Designing a minibinder against a fungal alpha/beta-hydrolase

The surface this binder covers, on an alpha/beta-hydrolase from Pleosporales, centers on a strand near the target's N-terminus, flanked by loops and by helices bearing aromatic, aliphatic and acidic side chains. The 78-residue binder lays its third strand along that strand and its second helix across the neighboring helices. All structures and binding effects here come from computation, and none has been measured.

Target sequence: MDSIVAANLAAERSDRVVAAVLIGPVYPSDSAVPIFEKRIQQVEREGMQPMADTVPYAAPAKGASPMARAFIRELLLGQDAAGYCSNCRVIINAKPPAYSKISVPILIVAGEEDNSAPLAGCQQMFDEMGTSEKKLEVMKGVGHWQCVEAFEQVEKLILSFYHEIQ

Starting binder: MIRVRFNDDDGGDLSMVFYRDEADGPYINIIRNDDDDDDDDDDDIDDILNSSSLSRAQKLLALLFYRIFLKLLRLRRR

Co-folded model of the target and the binder:
Amino acid sequence: MDSIVAANLAAERSDRVVAAVLIGPVYPSDSAVPIFEKRIQQVEREGMQPMADTVPYAAPAKGASPMARAFIRELLLGQDAAGYCSNCRVIINAKPPAYSKISVPILIVAGEEDNSAPLAGCQQMFDEMGTSEKKLEVMKGVGHWQCVEAFEQVEKLILSFYHEIQ
Amino acid sequence: MIRVRFNDDDGGDLSMVFYRDEADGPYINIIRNDDDDDDDDDDDIDDILNSSSLSRAQKLLALLFYRIFLKLLRLRRR
């Protein structure tokens, strides 16, 4: 749950944070709890293999390349099972960051086909952010793994954003 | 989860912290370095590439974001 940490840091340490980029960020909600609890049980029982077998087809966009799906699989297989479960528990227990206290420039990158971090949640955090230097970019035809599915577009968005805030 | 801090080797005060997990997308904080003493939680790119505990896929993802950081350093100038 690293986007929640980033948002909290941006809200609390404007003296240190120049800008933040949230990519596929999850807005914390109680409705996600049963989903992540089920994932924890499965990973504790069977390790990362079931996630590596399903997520590369479920999480990215319908049109994601076979290479992107293979890369996602390898990222998941490289993930420590206990670490994965720890991250799920952070999401289960998270409360929404104080988005309204964010005073630094923020870029939010959302995937049009992202059902793990849906646009509605990205829009909600965008609307709540206190900074006037904020941008929400929705990537067409991209799912939850934006950095893998369309890394060049993500790179362009980050560089364009940083250039604008100089 | 991978937590990486990319630092400006030329003594600049700009850093980028990159995180990745499956359930929440990666994020980037562009930060101003000062007397922050928690650097023992962060790896630089050479530590990441030489790690025996990271998969090749995780190293490649870190390299993608390192490329972004290097381009950010060029843009921060006036």

Each mutant carries replacements in the binder and is compared with the baseline, the best design up to that point.

Q: Binder Y19, in the second strand, touches target D2, while L64, in the second helix, rests on target F151. What does Y19E+L64M do?

A: Predicted binding is improved, and this mutant becomes the baseline. M64 keeps target F151 and also reaches F71, perhaps because flexible methionine fits between the rings. E19 still touches target D2, although their like charges make it the less obvious source of the gain.

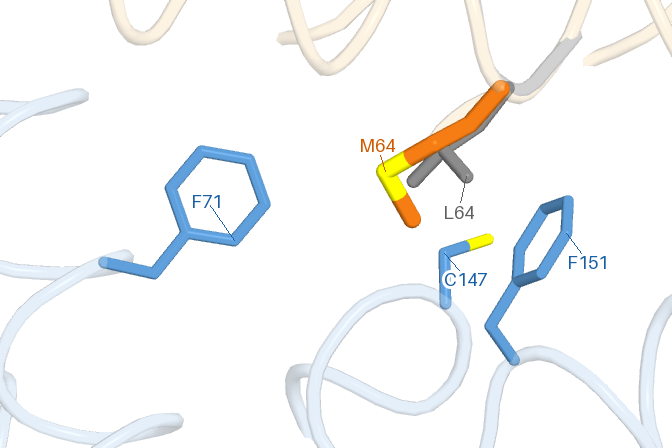
L64M is shown with target F71, C147 and F151, with the old side chain gray, the new one orange and target residues blue. In every panel, a dashed line is a polar contact in that particular model; a bond that most other predictions lack is treated as absent in the text.

Q: The backbone of binder M1 hydrogen-bonds to target Q79, and Y27, in the third strand, lies against target D2 and A6. How does M1F+Y27R fare?

A: The calculation disfavors it. The binder adopts a different pose, with neither new residue in steady contact. Arginine might seem a good partner for target D2, but it may be a poor substitute for tyrosine's flat ring.

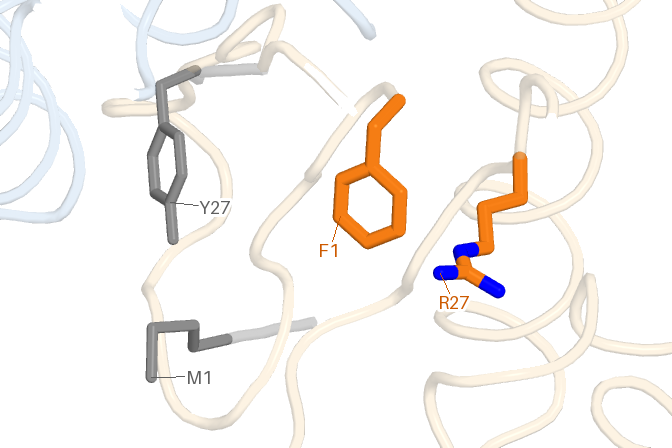
Y27R and M1F are shown with the old binder laid onto the new pose, and no target residue is near enough to draw.

Q: In the third strand, binder N29 touches target A6 and I31 touches target V17. What about N29E+I31T?

A: This is a large predicted loss. The pose shifts, neither position keeps a steady contact, and binder M1 and R20 lose target Q79 and W145, respectively. Adding charge and trimming a hydrophobic side chain probably suit these nonpolar neighbors badly.

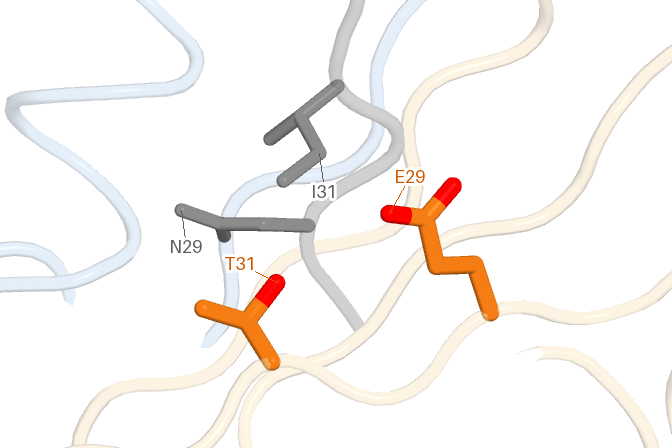
N29E and I31T are shown with the old binder laid onto the new pose, with no target residue in drawing range.

Q: Binder M1 has its backbone bond to target Q79. R32, in the third strand, hydrogen-bonds to target S14 and R16 and leans on V18. What follows from M1I+R32I?

A: It is expected to hurt. The pose changes, and neither isoleucine touches the target steadily. Isoleucine cannot donate arginine's side-chain hydrogen bonds, which may loosen this end of the strand pairing, though the replacement at position 1 could also matter.

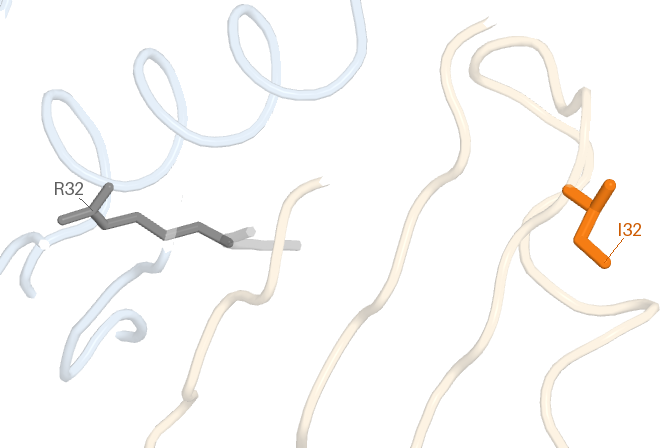
R32I is shown with the old binder laid onto the new pose, and no target residue lies close enough to appear.

Q: Binder R20, in the second strand, sits against target W145, and L72, in the second helix, against target L159 and Y162. How does R20M+L72I compare?

A: The calculation favors it, so both replacements join the baseline. M20 contacts target C147 as well as W145, while I72 retains only Y162. Binder Q58, L61 and F65 add contacts with target G78, F71 and F151, respectively, and binder A23 loses target F36. An uncharged side chain plausibly suits the tryptophan and cysteine better, but neither replacement is tested alone.

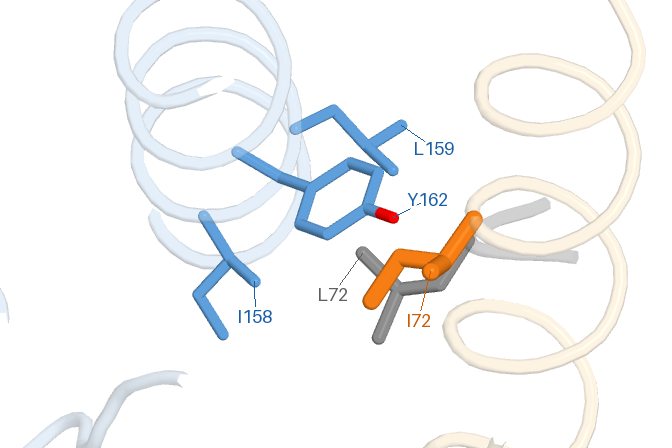
L72I is shown with target I158, L159 and Y162.

Q: Binder I28 pairs its backbone with target V21 and nestles against V21 and I158. I72 touches target Y162. What does I28V+I72M bring?

A: Predicted binding is reduced. M72 still meets target Y162 and V28 keeps the backbone bond, but the packing at position 28 disappears. Valine, one carbon shorter, probably leaves a gap.

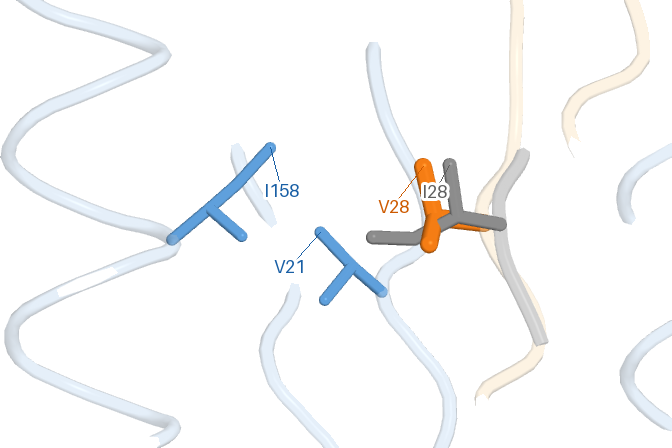
I28V is shown with target V21 and I158.

Q: In the first strand, binder R5 lies near the like-charged target R16, and F6 has no steady target contact. What happens with R5V+F6I?

A: The calculation strongly disfavors it. Neither new residue contacts the target steadily, while binder M20 loses target W145 and binder D34 loses its packing against target R16. Removing a repulsion should help, so the local contacts do not explain this. The binder's own fold may be disturbed.

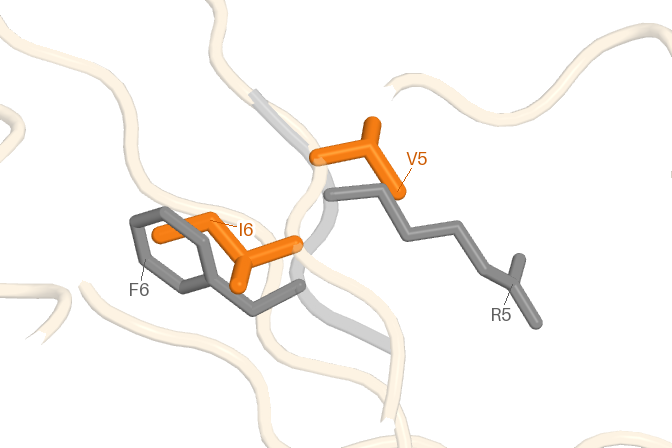
R5V and F6I are shown, with no target residue close enough to draw.

Q: Binder E19 touches target D2, and R56, in the second helix, has no steady partner on the target. What about E19Y+R56P?

A: The result is a predicted loss. Y19 touches target D2 and V5, and P56 has no steady contact. Despite new contacts elsewhere, binder M20 and E22 both lose target W145. That may be the cost, or proline may disturb the helix.

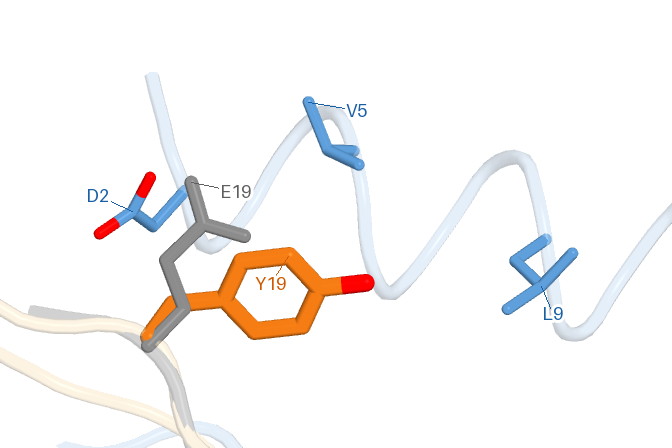
E19Y is shown with target D2, V5 and L9.

Q: Binder R3, in the first strand, makes no steady target contact, while L75, late in the second helix, lies on target L159 and Y162. How does R3M+L75I do?

A: It is disfavored by the calculation. M3 finds no partner, and I75 keeps both of leucine's and adds target H163. The contacts offer no explanation, although isoleucine, branched next to the backbone, generally suits helices less well than leucine.

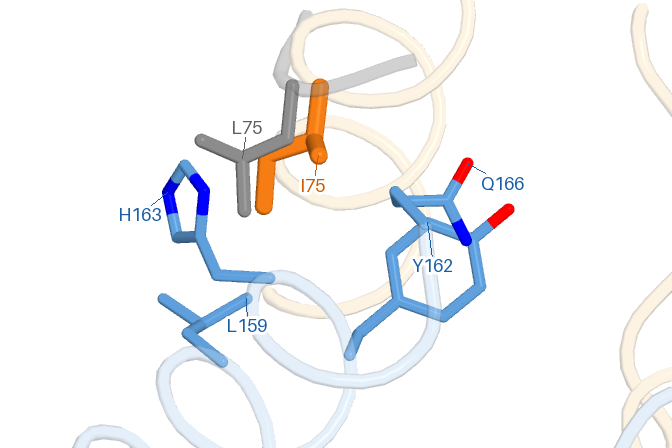
L75I is shown with target L159, Y162 and H163.

Q: With binder F6 making no steady contact and L75 on target L159 and Y162, what does F6I+L75I do?

A: Predicted binding is reduced. I6 stays clear of the target, and I75 touches target Y162 and H163 but loses L159. Each replacement has now appeared in two disfavored mutants, which casts suspicion on both without isolating either.

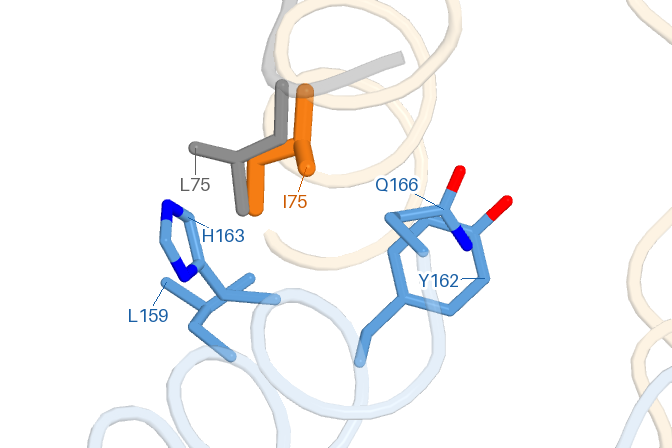
L75I is shown beside target L159, Y162, H163 and Q166.

Q: Binder E19 touches target D2, and G25, in the loop before the third strand, grazes target S3, I23, G24 and H144. What comes of E19H+G25L?

A: It is expected to hurt a great deal. H19 has no steady contact. L25 presses against target G24, H144 and W145, while binder M20 and E22 lose W145, and E22 also loses target L76. Leucine may crowd its neighbors out, or the turn may need glycine's flexibility.

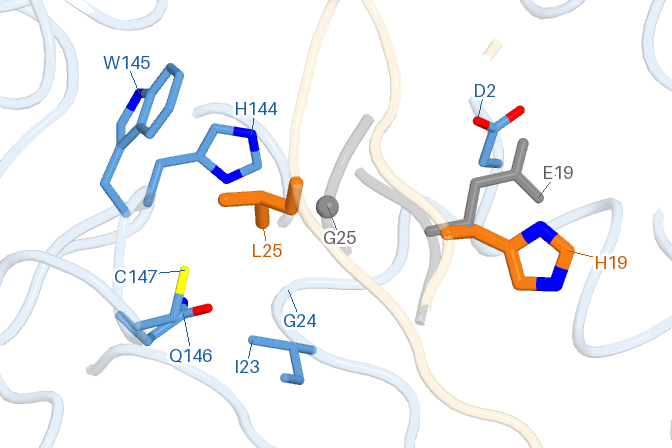
G25L and E19H are shown with target D2, I23, G24, H144, W145, Q146 and C147.

Q: Binder E19 lies beside target D2, and A57, early in the second helix, touches target F71, E74 and L75. How does E19K+A57R fare?

A: The predicted loss is large, and the binder cannot be placed with confidence, so no new contacts can be described. Both replacements put positive charge near acidic target residues, but arginine may simply be too big for alanine's spot.

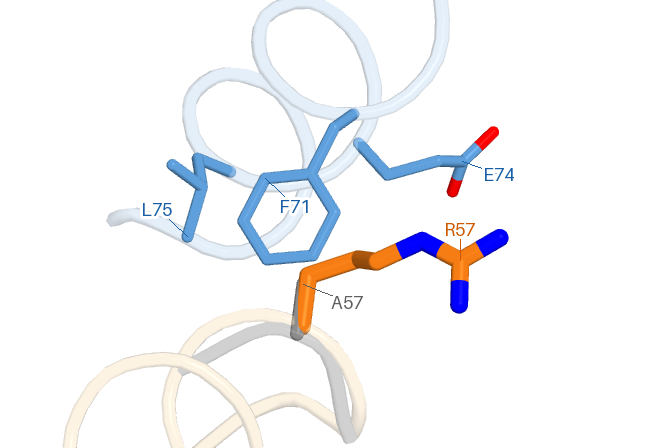
A57R is shown with target F71, E74 and L75.

Q: Binder E19 contacts target D2, and L60, in the second helix, contacts target F71. What does E19V+L60F change?

A: Predicted binding is essentially unchanged, and the baseline stays. V19 and F60 keep the same partners. Unless opposing effects cancel, this suggests that position 19 does not need its charge and that position 60 tolerates a ring.

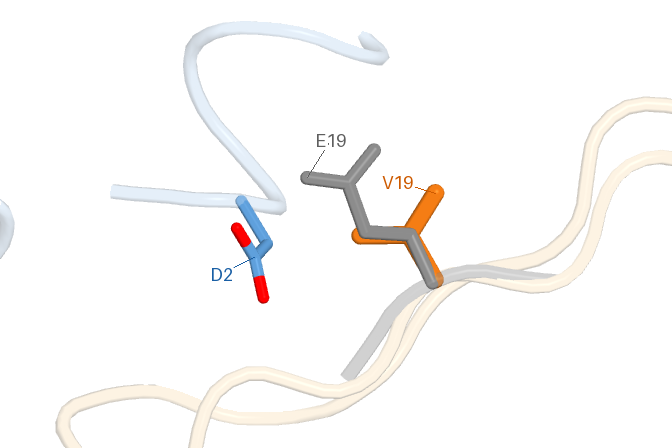
E19V is shown with target D2.

Q: Binder D21, in the loop after the second strand, hydrogen-bonds to target N87 and lies near the like-charged D2. M64 rests on target F151. What about D21M+M64R?

A: The calculation disfavors the pair. M21 touches target D2 and N87 and forms a backbone bond to D2, but the bond to N87 is gone. R64 keeps target F151, while binder L61 loses target F71. The missing bond, or a charge in an aromatic patch, could be responsible.

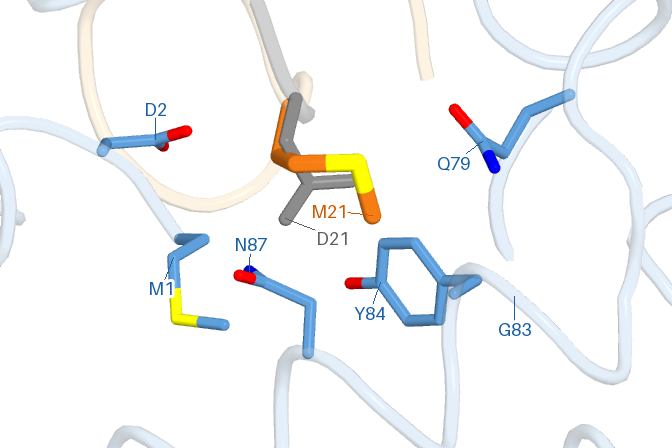
D21M is shown with target M1, D2, Q79, G83, Y84 and N87.

Q: Binder L60 meets target F71, and I72 meets target Y162. What happens with L60W+I72W?

A: This is a predicted loss. Each tryptophan keeps the old partner and finds no other, while binder E19 loses target D2 and binder D34 loses its packing against target R16. The bulk may nudge the binder without improving its fit.

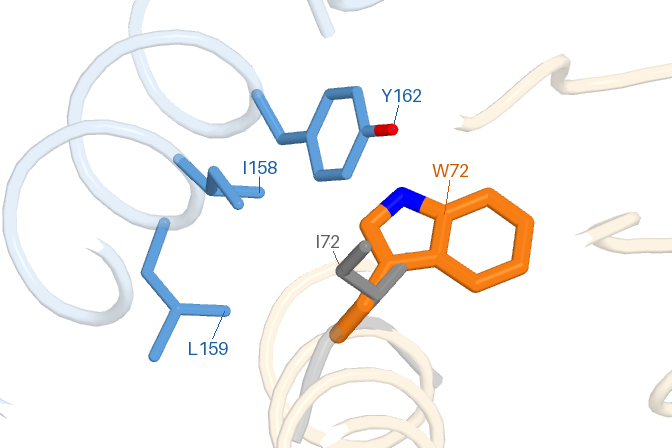
I72W is shown with target I158, L159 and Y162.

Q: Binder E19 touches target D2, and L75 lies on target L159 and Y162. What does E19L+L75Q do?

A: It is expected to hurt. L19 touches target D2 and V5, and Q75 trades its packing for a hydrogen bond to the backbone of target L159. Binder M20 loses target W145, P26 its backbone bond to target I23, and D34 its salt bridge to target R16. A polar side chain probably compensates poorly for leucine's packing, though L19 may contribute.

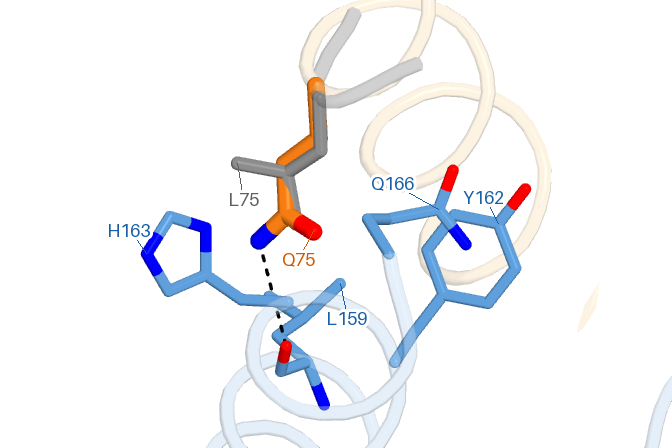
L75Q is shown with target L159, Y162, H163 and Q166.

The best design overall carries Y19E+R20M+L64M+L72I. The calculation strongly favors it over the start and models its interface with confidence.

Final binder: MIRVRFNDDDGGDLSMVFEMDEADGPYINIIRNDDDDDDDDDDDIDDILNSSSLSRAQKLLALMFYRIFLKILRLRRR

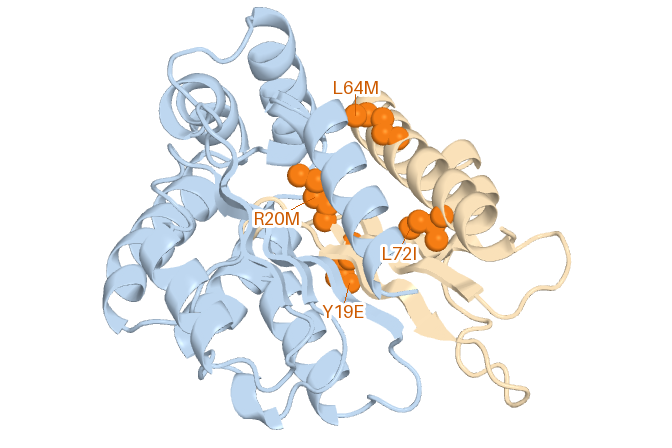
The final complex is shown with the target pale blue, the binder pale orange and the side chains that differ from the start as orange spheres.

What this target wants must be inferred from paired replacements. The predictions favor a binder strand whose P26, I28, I30 and R32 pair backbones with the target between R16 and I23. Along that strand they favor keeping tyrosine at 27, asparagine at 29, arginine at 32, and isoleucine at 28 and 31. Nearby, the favored binder has methionine at 20 against target W145 and C147, aspartate at 21 bonded to target N87, and glycine at 25. Position 19 appears to accept glutamate or valine.

On the binder's helix, the predictions favor a small residue at 57 and hydrophobic ones at 60, 61, 64 and 65 for the patch around target F71 and F151, with methionine at 64. Binder I68, I72 and L75 cover target I158, L159 and Y162, while binder R67 and K71 form salt bridges with target E155. The predictions argue against bulk at binder positions 25 and 57, tryptophans at 60 and 72, charged or polar residues at 64 and 75, and assuming that a residue without target contacts is free to change.